Designing a minibinder against a Pseudomonas DUF3018 protein

Our target was a DUF3018 domain-containing protein from Pseudomonas.

Target sequence: MSYEEKTKQPLSAADRQRLFKERQREAGFRHTTVWIHTETEQEGRQAARDGKPLKPMGTKDPLSWAAGWISEKGKQ

Starting binder sequence: SEALEELERWIREVKKEIREEEKEFEEFLKEAEESAGGDEDEEKILKKAKRYKRVLGQIKDLFRSVARERLEELLEEND

Predicted starting complex, target first:
């Protein structure tokens, strides 16, 4: 006898976390220590390459912009 | 070593830029409060200040995490 026939089990915490992560990646995010919006991160990287100051406020996602800027500055 | 000097320079430069952004925002808030016309304006200023401080805290945490990671990478290279 299998419980598969009687019920759909609710999603485990691991399953909910997996689905959340997939939704984030589909929306253009990637995960490191925090969730990063990749397009905005690249804008921050380009600003660092251009020698522009750290100005994350006003962008789509200030944390992602700052992450790109900070990382790219370390390459210089 | 060269790698350690580069890491220290990067840390110094990022700290300087974060502090400059903090100062510019504090100046912006001061000017906004001086021109505020009532309780509704003051509430908007407070909400912006709280959001800014939260985001700035997240940026500082990110920086510390990246700095720790780069230090750990340097230690692995010395093994």

Every structure and every effect on binding that I describe came from computer prediction, and none was measured in a laboratory.

After putting aspartate in place of Glu24 and phenylalanine in place of Tyr52 in the binder, we saw a predicted gain in affinity over the starting design. On the first helix, the shorter Asp24 kept the salt bridge to target Lys55. On the second, Phe52 lay against target Met57 as tyrosine had, suggesting that the hydroxyl was dispensable. Binder Glu21 gained packing against target Lys55, while contacts with target Leu63 and Gly74 were lost. Neither mutation could be credited alone, and both entered the baseline, the best design so far.

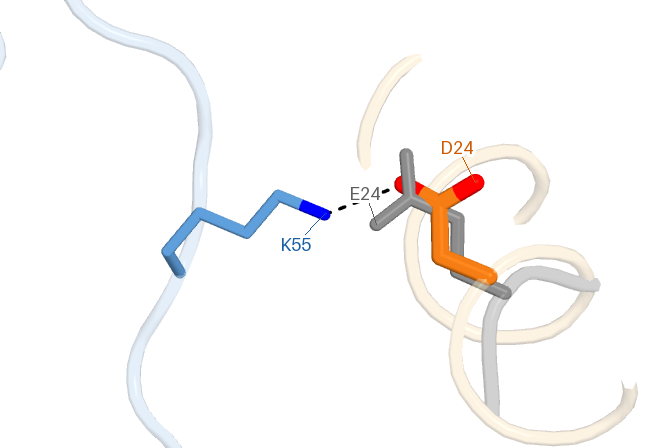
Aspartate in place of Glu24 beside target Lys55, with the old side chain gray, the new one orange and the target blue. Throughout, dashed lines are the polar contacts of just the one model drawn; some don't hold up in repeat predictions, and the text doesn't count them.

The sequence containing lysine in place of Gly37, alanine in place of Arg51 and glutamine in place of Asp79 was predicted to bind far more loosely. Alanine gave up the arginine's glancing contact with target Met57 and Pro62, and the two loop positions had no lasting contact before or after. The contacts did not explain so large a loss.

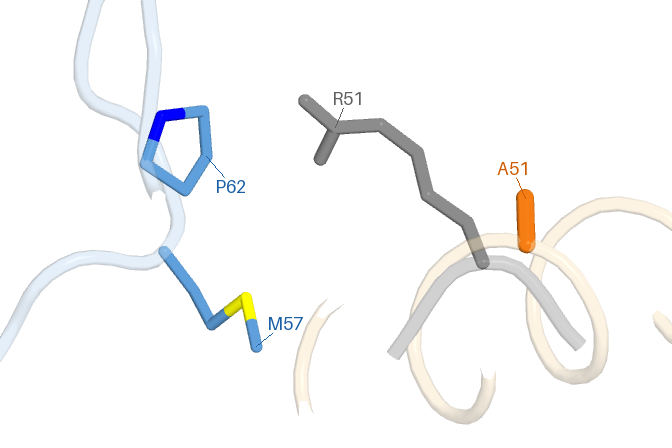
Alanine in place of Arg51, with target Met57 and Pro62.

Relative to the baseline, lysine in place of Asp24 seemed in the model to strongly disfavor complex formation. Aspartate had paired with target Lys55, whereas this variant could not be placed reliably. Since both glutamate and aspartate had made that salt bridge, I suspected repulsion between the two lysines.

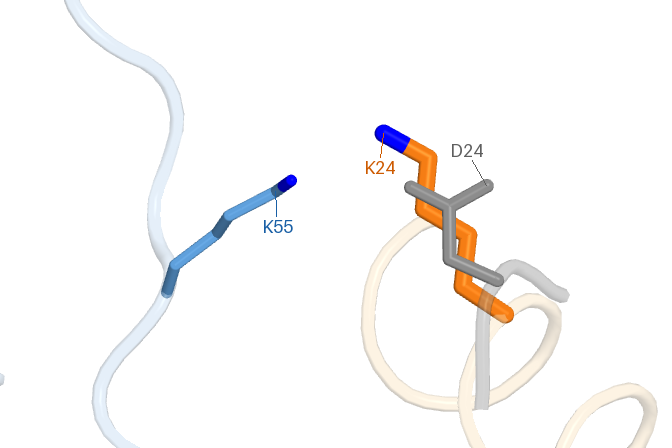
Lysine in place of Asp24, with target Lys55.

For the variant with arginine in place of Ser65, affinity was estimated to be close to that of the baseline. Neither side chain engaged the target consistently from this spot on the second helix, and serine stayed.

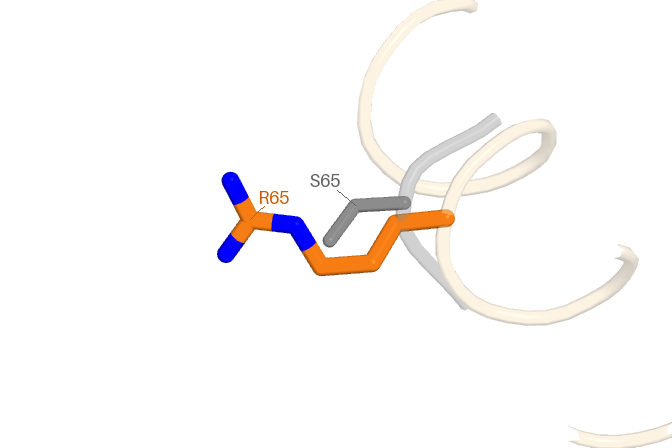
Arginine in place of Ser65, with no target residue near enough to draw.

My read on the prediction for serine in place of Glu13 and proline in place of Glu17 was a probable large loss in affinity. Position 13 traded packing against target Lys73 for a brush with target Trp69. Pro17 still met target Leu54 and Trp69, but lost the contact with target Pro53 and the hydrogen bond to the Leu54 backbone, and the binder shifted. Proline may also have distorted the first helix.

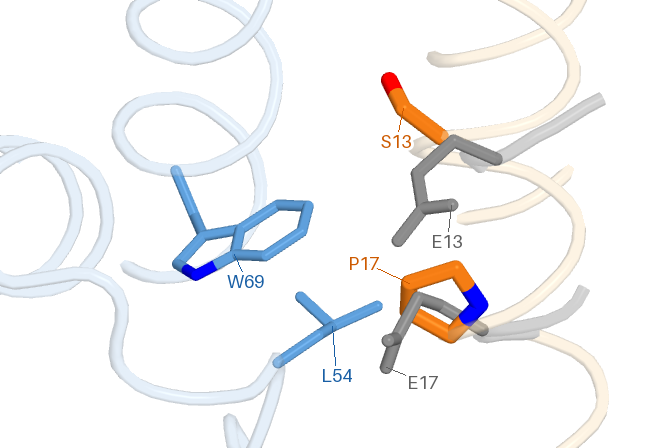
Proline in place of Glu17 and serine in place of Glu13 near target Leu54 and Trp69, with the old binder overlaid on the new pose.

With arginine in place of Glu6, asparagine in place of Glu20 and alanine in place of Val55, the modelled binder appeared to outbind the baseline. Arg6 newly grazed target Gln76, and position 20 stayed out of contact. Ala55 kept valine's contacts with target Met57 and Pro62, while binder Ile59 regained target Leu63. The smaller alanine may have let the second helix settle more snugly, though no variant isolated it. All three mutations were carried forward.

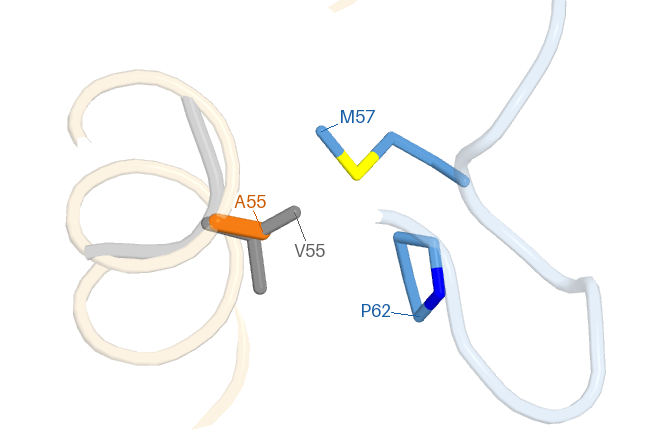
Alanine in place of Val55 near target Met57 and Pro62, with the old binder overlaid on the new pose.

After receiving phenylalanine in place of Trp10, tyrosine in place of Glu21 and lysine in place of Arg70, the binder showed a large loss in predicted affinity. Phe10 preserved the packing but, lacking tryptophan's ring NH, lost the hydrogen bond to the backbone of target Ile70. Tyr21 lay against target Pro56 and Met57, giving up the salt bridge to target Lys55. Position 70 moved its hydrogen bond from the backbone of target Ser71 to that of Gly74. The binder also shifted and lost some second-helix packing, so there were several possible causes.

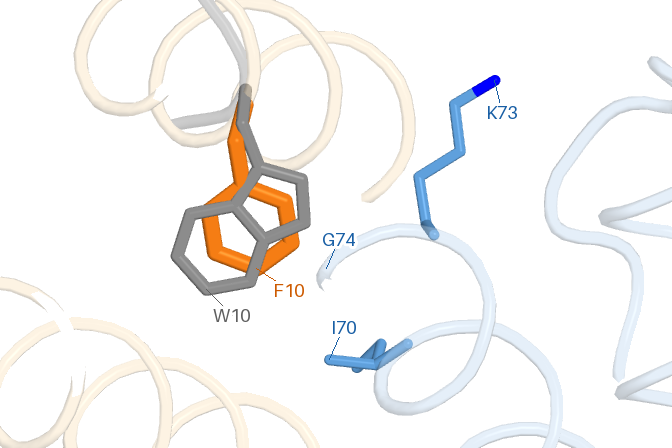
Phenylalanine in place of Trp10 near target Ile70, Lys73 and Gly74, with the old binder overlaid on the new pose.

The sequence containing alanine in place of Arg9 bound about as tightly as the baseline in the prediction. Arginine had only skimmed target Gln76, and losing that touch apparently cost little. The baseline kept Arg9.

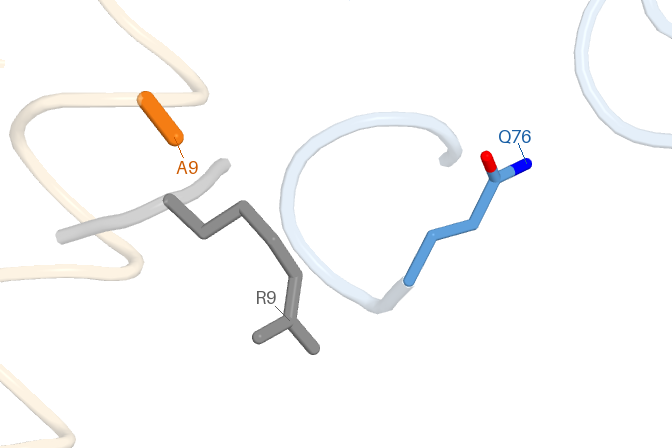
Alanine in place of Arg9, with target Gln76.

Relative to the baseline, phenylalanine in place of Ile18 together with lysine in place of Arg70 was predicted to strongly disfavor complex formation. Phe18 rested against target Leu54, which isoleucine had hardly reached, and binder Ile59 picked up target Pro62. However, Lys70 lost the arginine's contacts with target Ser71 and Gly74, and binder Glu21 came away from target Pro56. The added packing evidently did not ensure a better design.

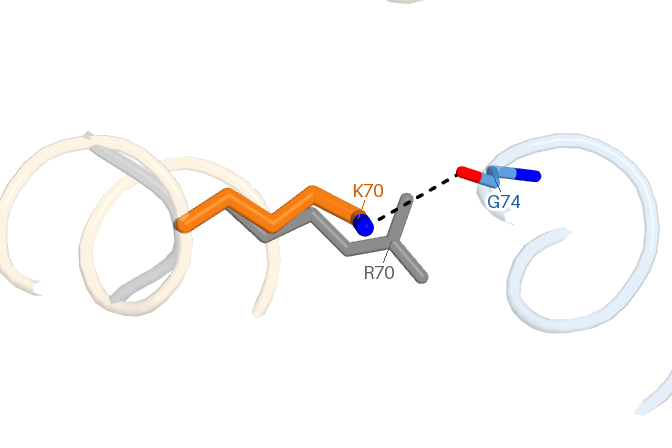
Lysine in place of Arg70 near target Gly74, with the old binder overlaid on the new pose.

For the variant with histidine in place of Phe63, affinity was estimated to be lower than that of the baseline. Both rings reached from the second helix to target Ile70, so the contact survived. My inference was that the more polar histidine made a poorer partner for that hydrocarbon side chain.

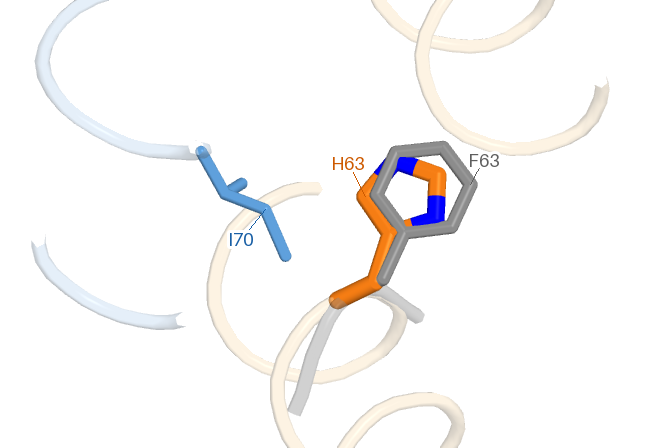
Histidine in place of Phe63, with target Ile70.

I read methionine in place of Val14 plus glutamine in place of Arg70 as a large loss in computed affinity. Val14 had sat against target Ile70, and Arg70 had reached target Ser71 and Gly74, but the variant gave no trustworthy arrangement. The longer methionine may have crowded the interface, although I could not separate the two mutations.

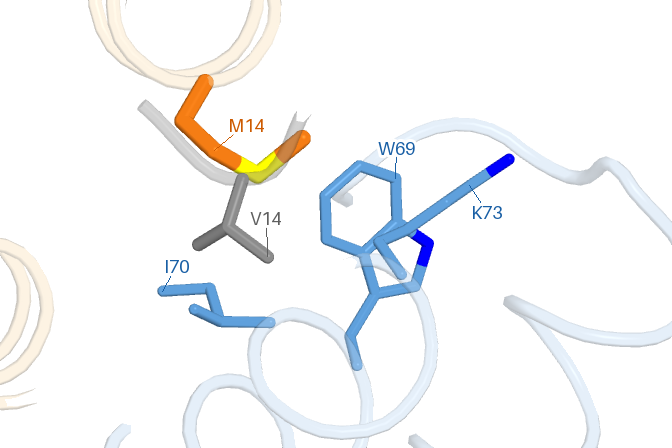
Methionine in place of Val14, with target Trp69, Ile70 and Lys73.

With arginine in place of Glu21 and tyrosine in place of Ile59, the modelled binder appeared to fall far short of the baseline, and its position became uncertain. Arginine put a positive charge where glutamate had paired with target Lys55. Tyrosine brought a bulky ring where isoleucine had fitted among target Pro56, Leu63 and Ala66. Either could have been responsible.

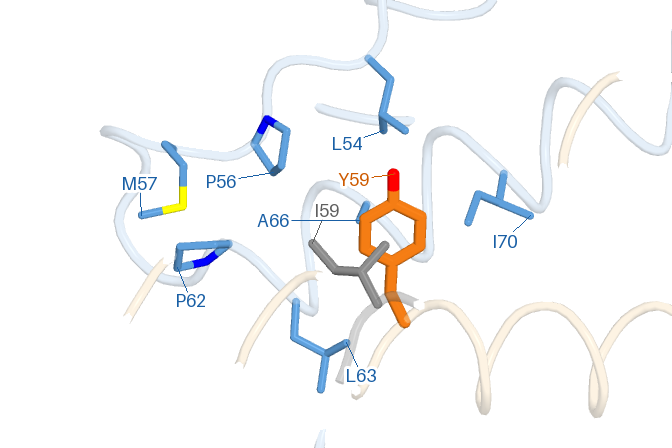
Tyrosine in place of Ile59, with target residues including Pro56, Leu63 and Ala66.

After taking valine in place of Ile18 and aspartate in place of Glu21, the binder showed a steep drop in predicted affinity and could not be placed with confidence. Both mutations shortened side chains that had faced the target loop at Leu54, Lys55 and Pro56. Aspartate preserved the charge, so reach may have mattered at position 21, but the accompanying valine left that unproven.

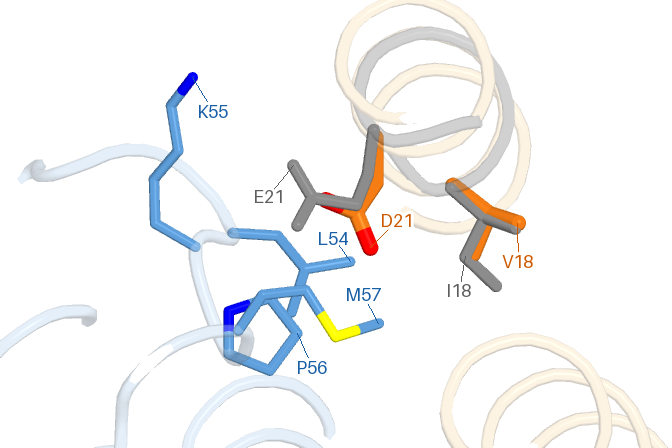
Aspartate in place of Glu21 and valine in place of Ile18, with target Leu54, Lys55, Pro56 and Met57.

The sequence containing tryptophan in place of Glu13 and tyrosine in place of Ile59 was computed to bind much more loosely, with no dependable structure for the complex. Tryptophan removed the charge that had paired with target Lys73. Both variants carrying Tyr59 had now fared badly, consistent with crowding near target Leu63 and Ala66, though each also removed a salt bridge.

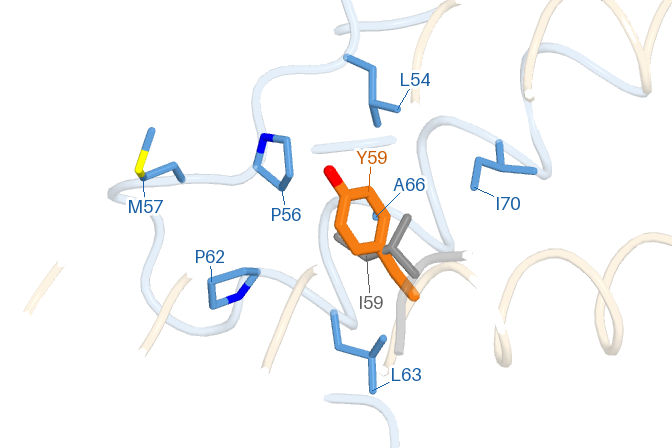
Tyrosine in place of Ile59, amid target residues including Pro56, Leu63, Ala66 and Ile70.

Relative to the baseline, arginine in place of Lys16 seemed to leave predicted complex formation unaffected. The mutation conserved the charge at a first-helix site where neither residue held on to the target. It was not adopted.

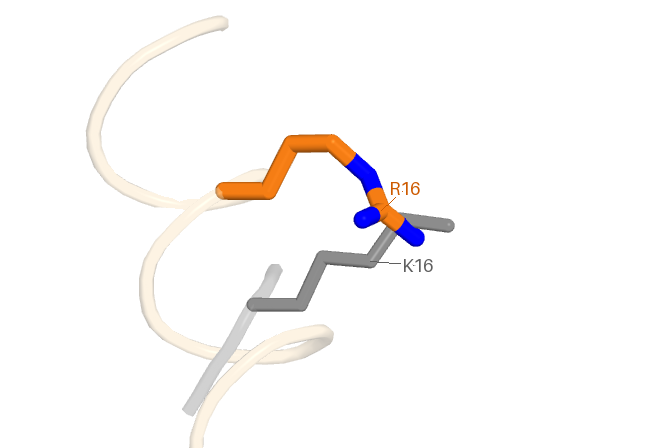
Arginine in place of Lys16, with no target residue near enough to draw.

For the variant with arginine in place of Leu56 and tyrosine in place of Arg68, affinity was estimated to be far below that of the baseline. Leu56 had only brushed target Met57, Arg68 had made no regular contact, and the new arrangement was unreliable, so the contacts explained little. A charge at position 56 might have disturbed the binder's own packing.

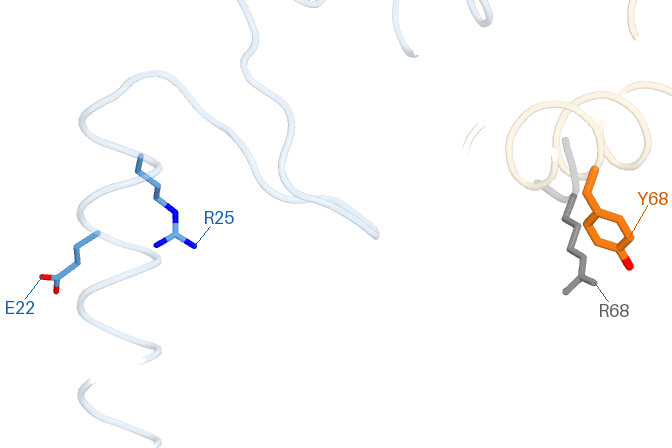
Tyrosine in place of Arg68, with target Glu22 and Arg25.

My read on proline in place of Glu21, serine in place of Asp61 and histidine in place of Arg70 was a large expected loss in affinity. No convincing complex emerged. Asp61 had lacked a stable target partner, but Glu21 had engaged target Lys55 and Pro56, and Arg70 target Ser71 and Gly74. Proline was a plausible culprit, since it removed a salt bridge and tends to break helices.

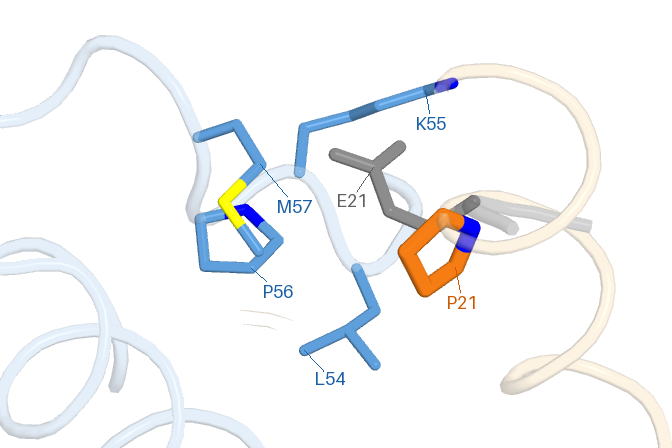
Proline in place of Glu21 near target Leu54, Lys55, Pro56 and Met57, with the variant overlaid on the earlier pose.

With methionine in place of Val66, the binder was predicted to outbind the baseline. Valine had made no persistent contact from the second helix, whereas methionine lay against target Ile70 and Ser71. Its longer, flexible side chain probably spanned a gap that valine could not, and the mutation was kept.

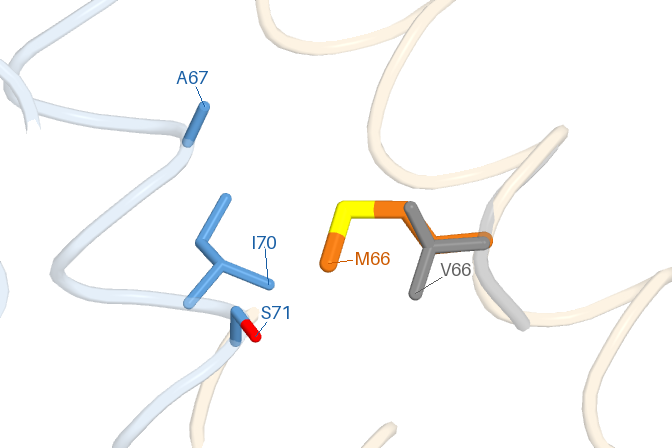
Methionine in place of Val66, with target Ala67, Ile70 and Ser71.

That variant was the best overall, and it was predicted to bind far better than the starting design, with a confidently modelled interface. It carried Arg6, Asn20, Asp24, Phe52, Ala55 and Met66.

Final binder sequence: SEALERLERWIREVKKEIRNEEKDFEEFLKEAEESAGGDEDEEKILKKAKRFKRALGQIKDLFRSMARERLEELLEEND

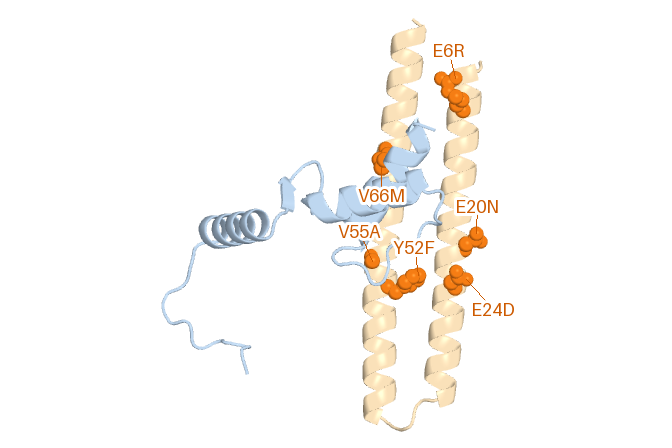
The whole final complex, with the target pale blue, the binder pale orange and the side chains that differ from the start as orange spheres.

So what did this target want from a binder? Along its loop, the predictions favored acidic residues on the binder's first helix: Glu21 and Asp24 paired with target Lys55, and Glu17 hydrogen bonded to the backbone of target Leu54. Around target Ile70 they favored a nonpolar cluster of binder Trp10, Val14, Phe63 and the long Met66, with tryptophan also donating a hydrogen bond. Binder Phe52 and the small Ala55 covered target Met57, while binder Gln58 and the aliphatic Ile59 and Leu62 gathered around target Leu63.

The clearest things to avoid, according to the predictions, were a positive charge at binder position 24 and a polar ring at 63. More tentatively, because those mutations came in groups, they argued against proline in the first helix, extra bulk at 14 or 59, and replacing Glu21 or Arg70.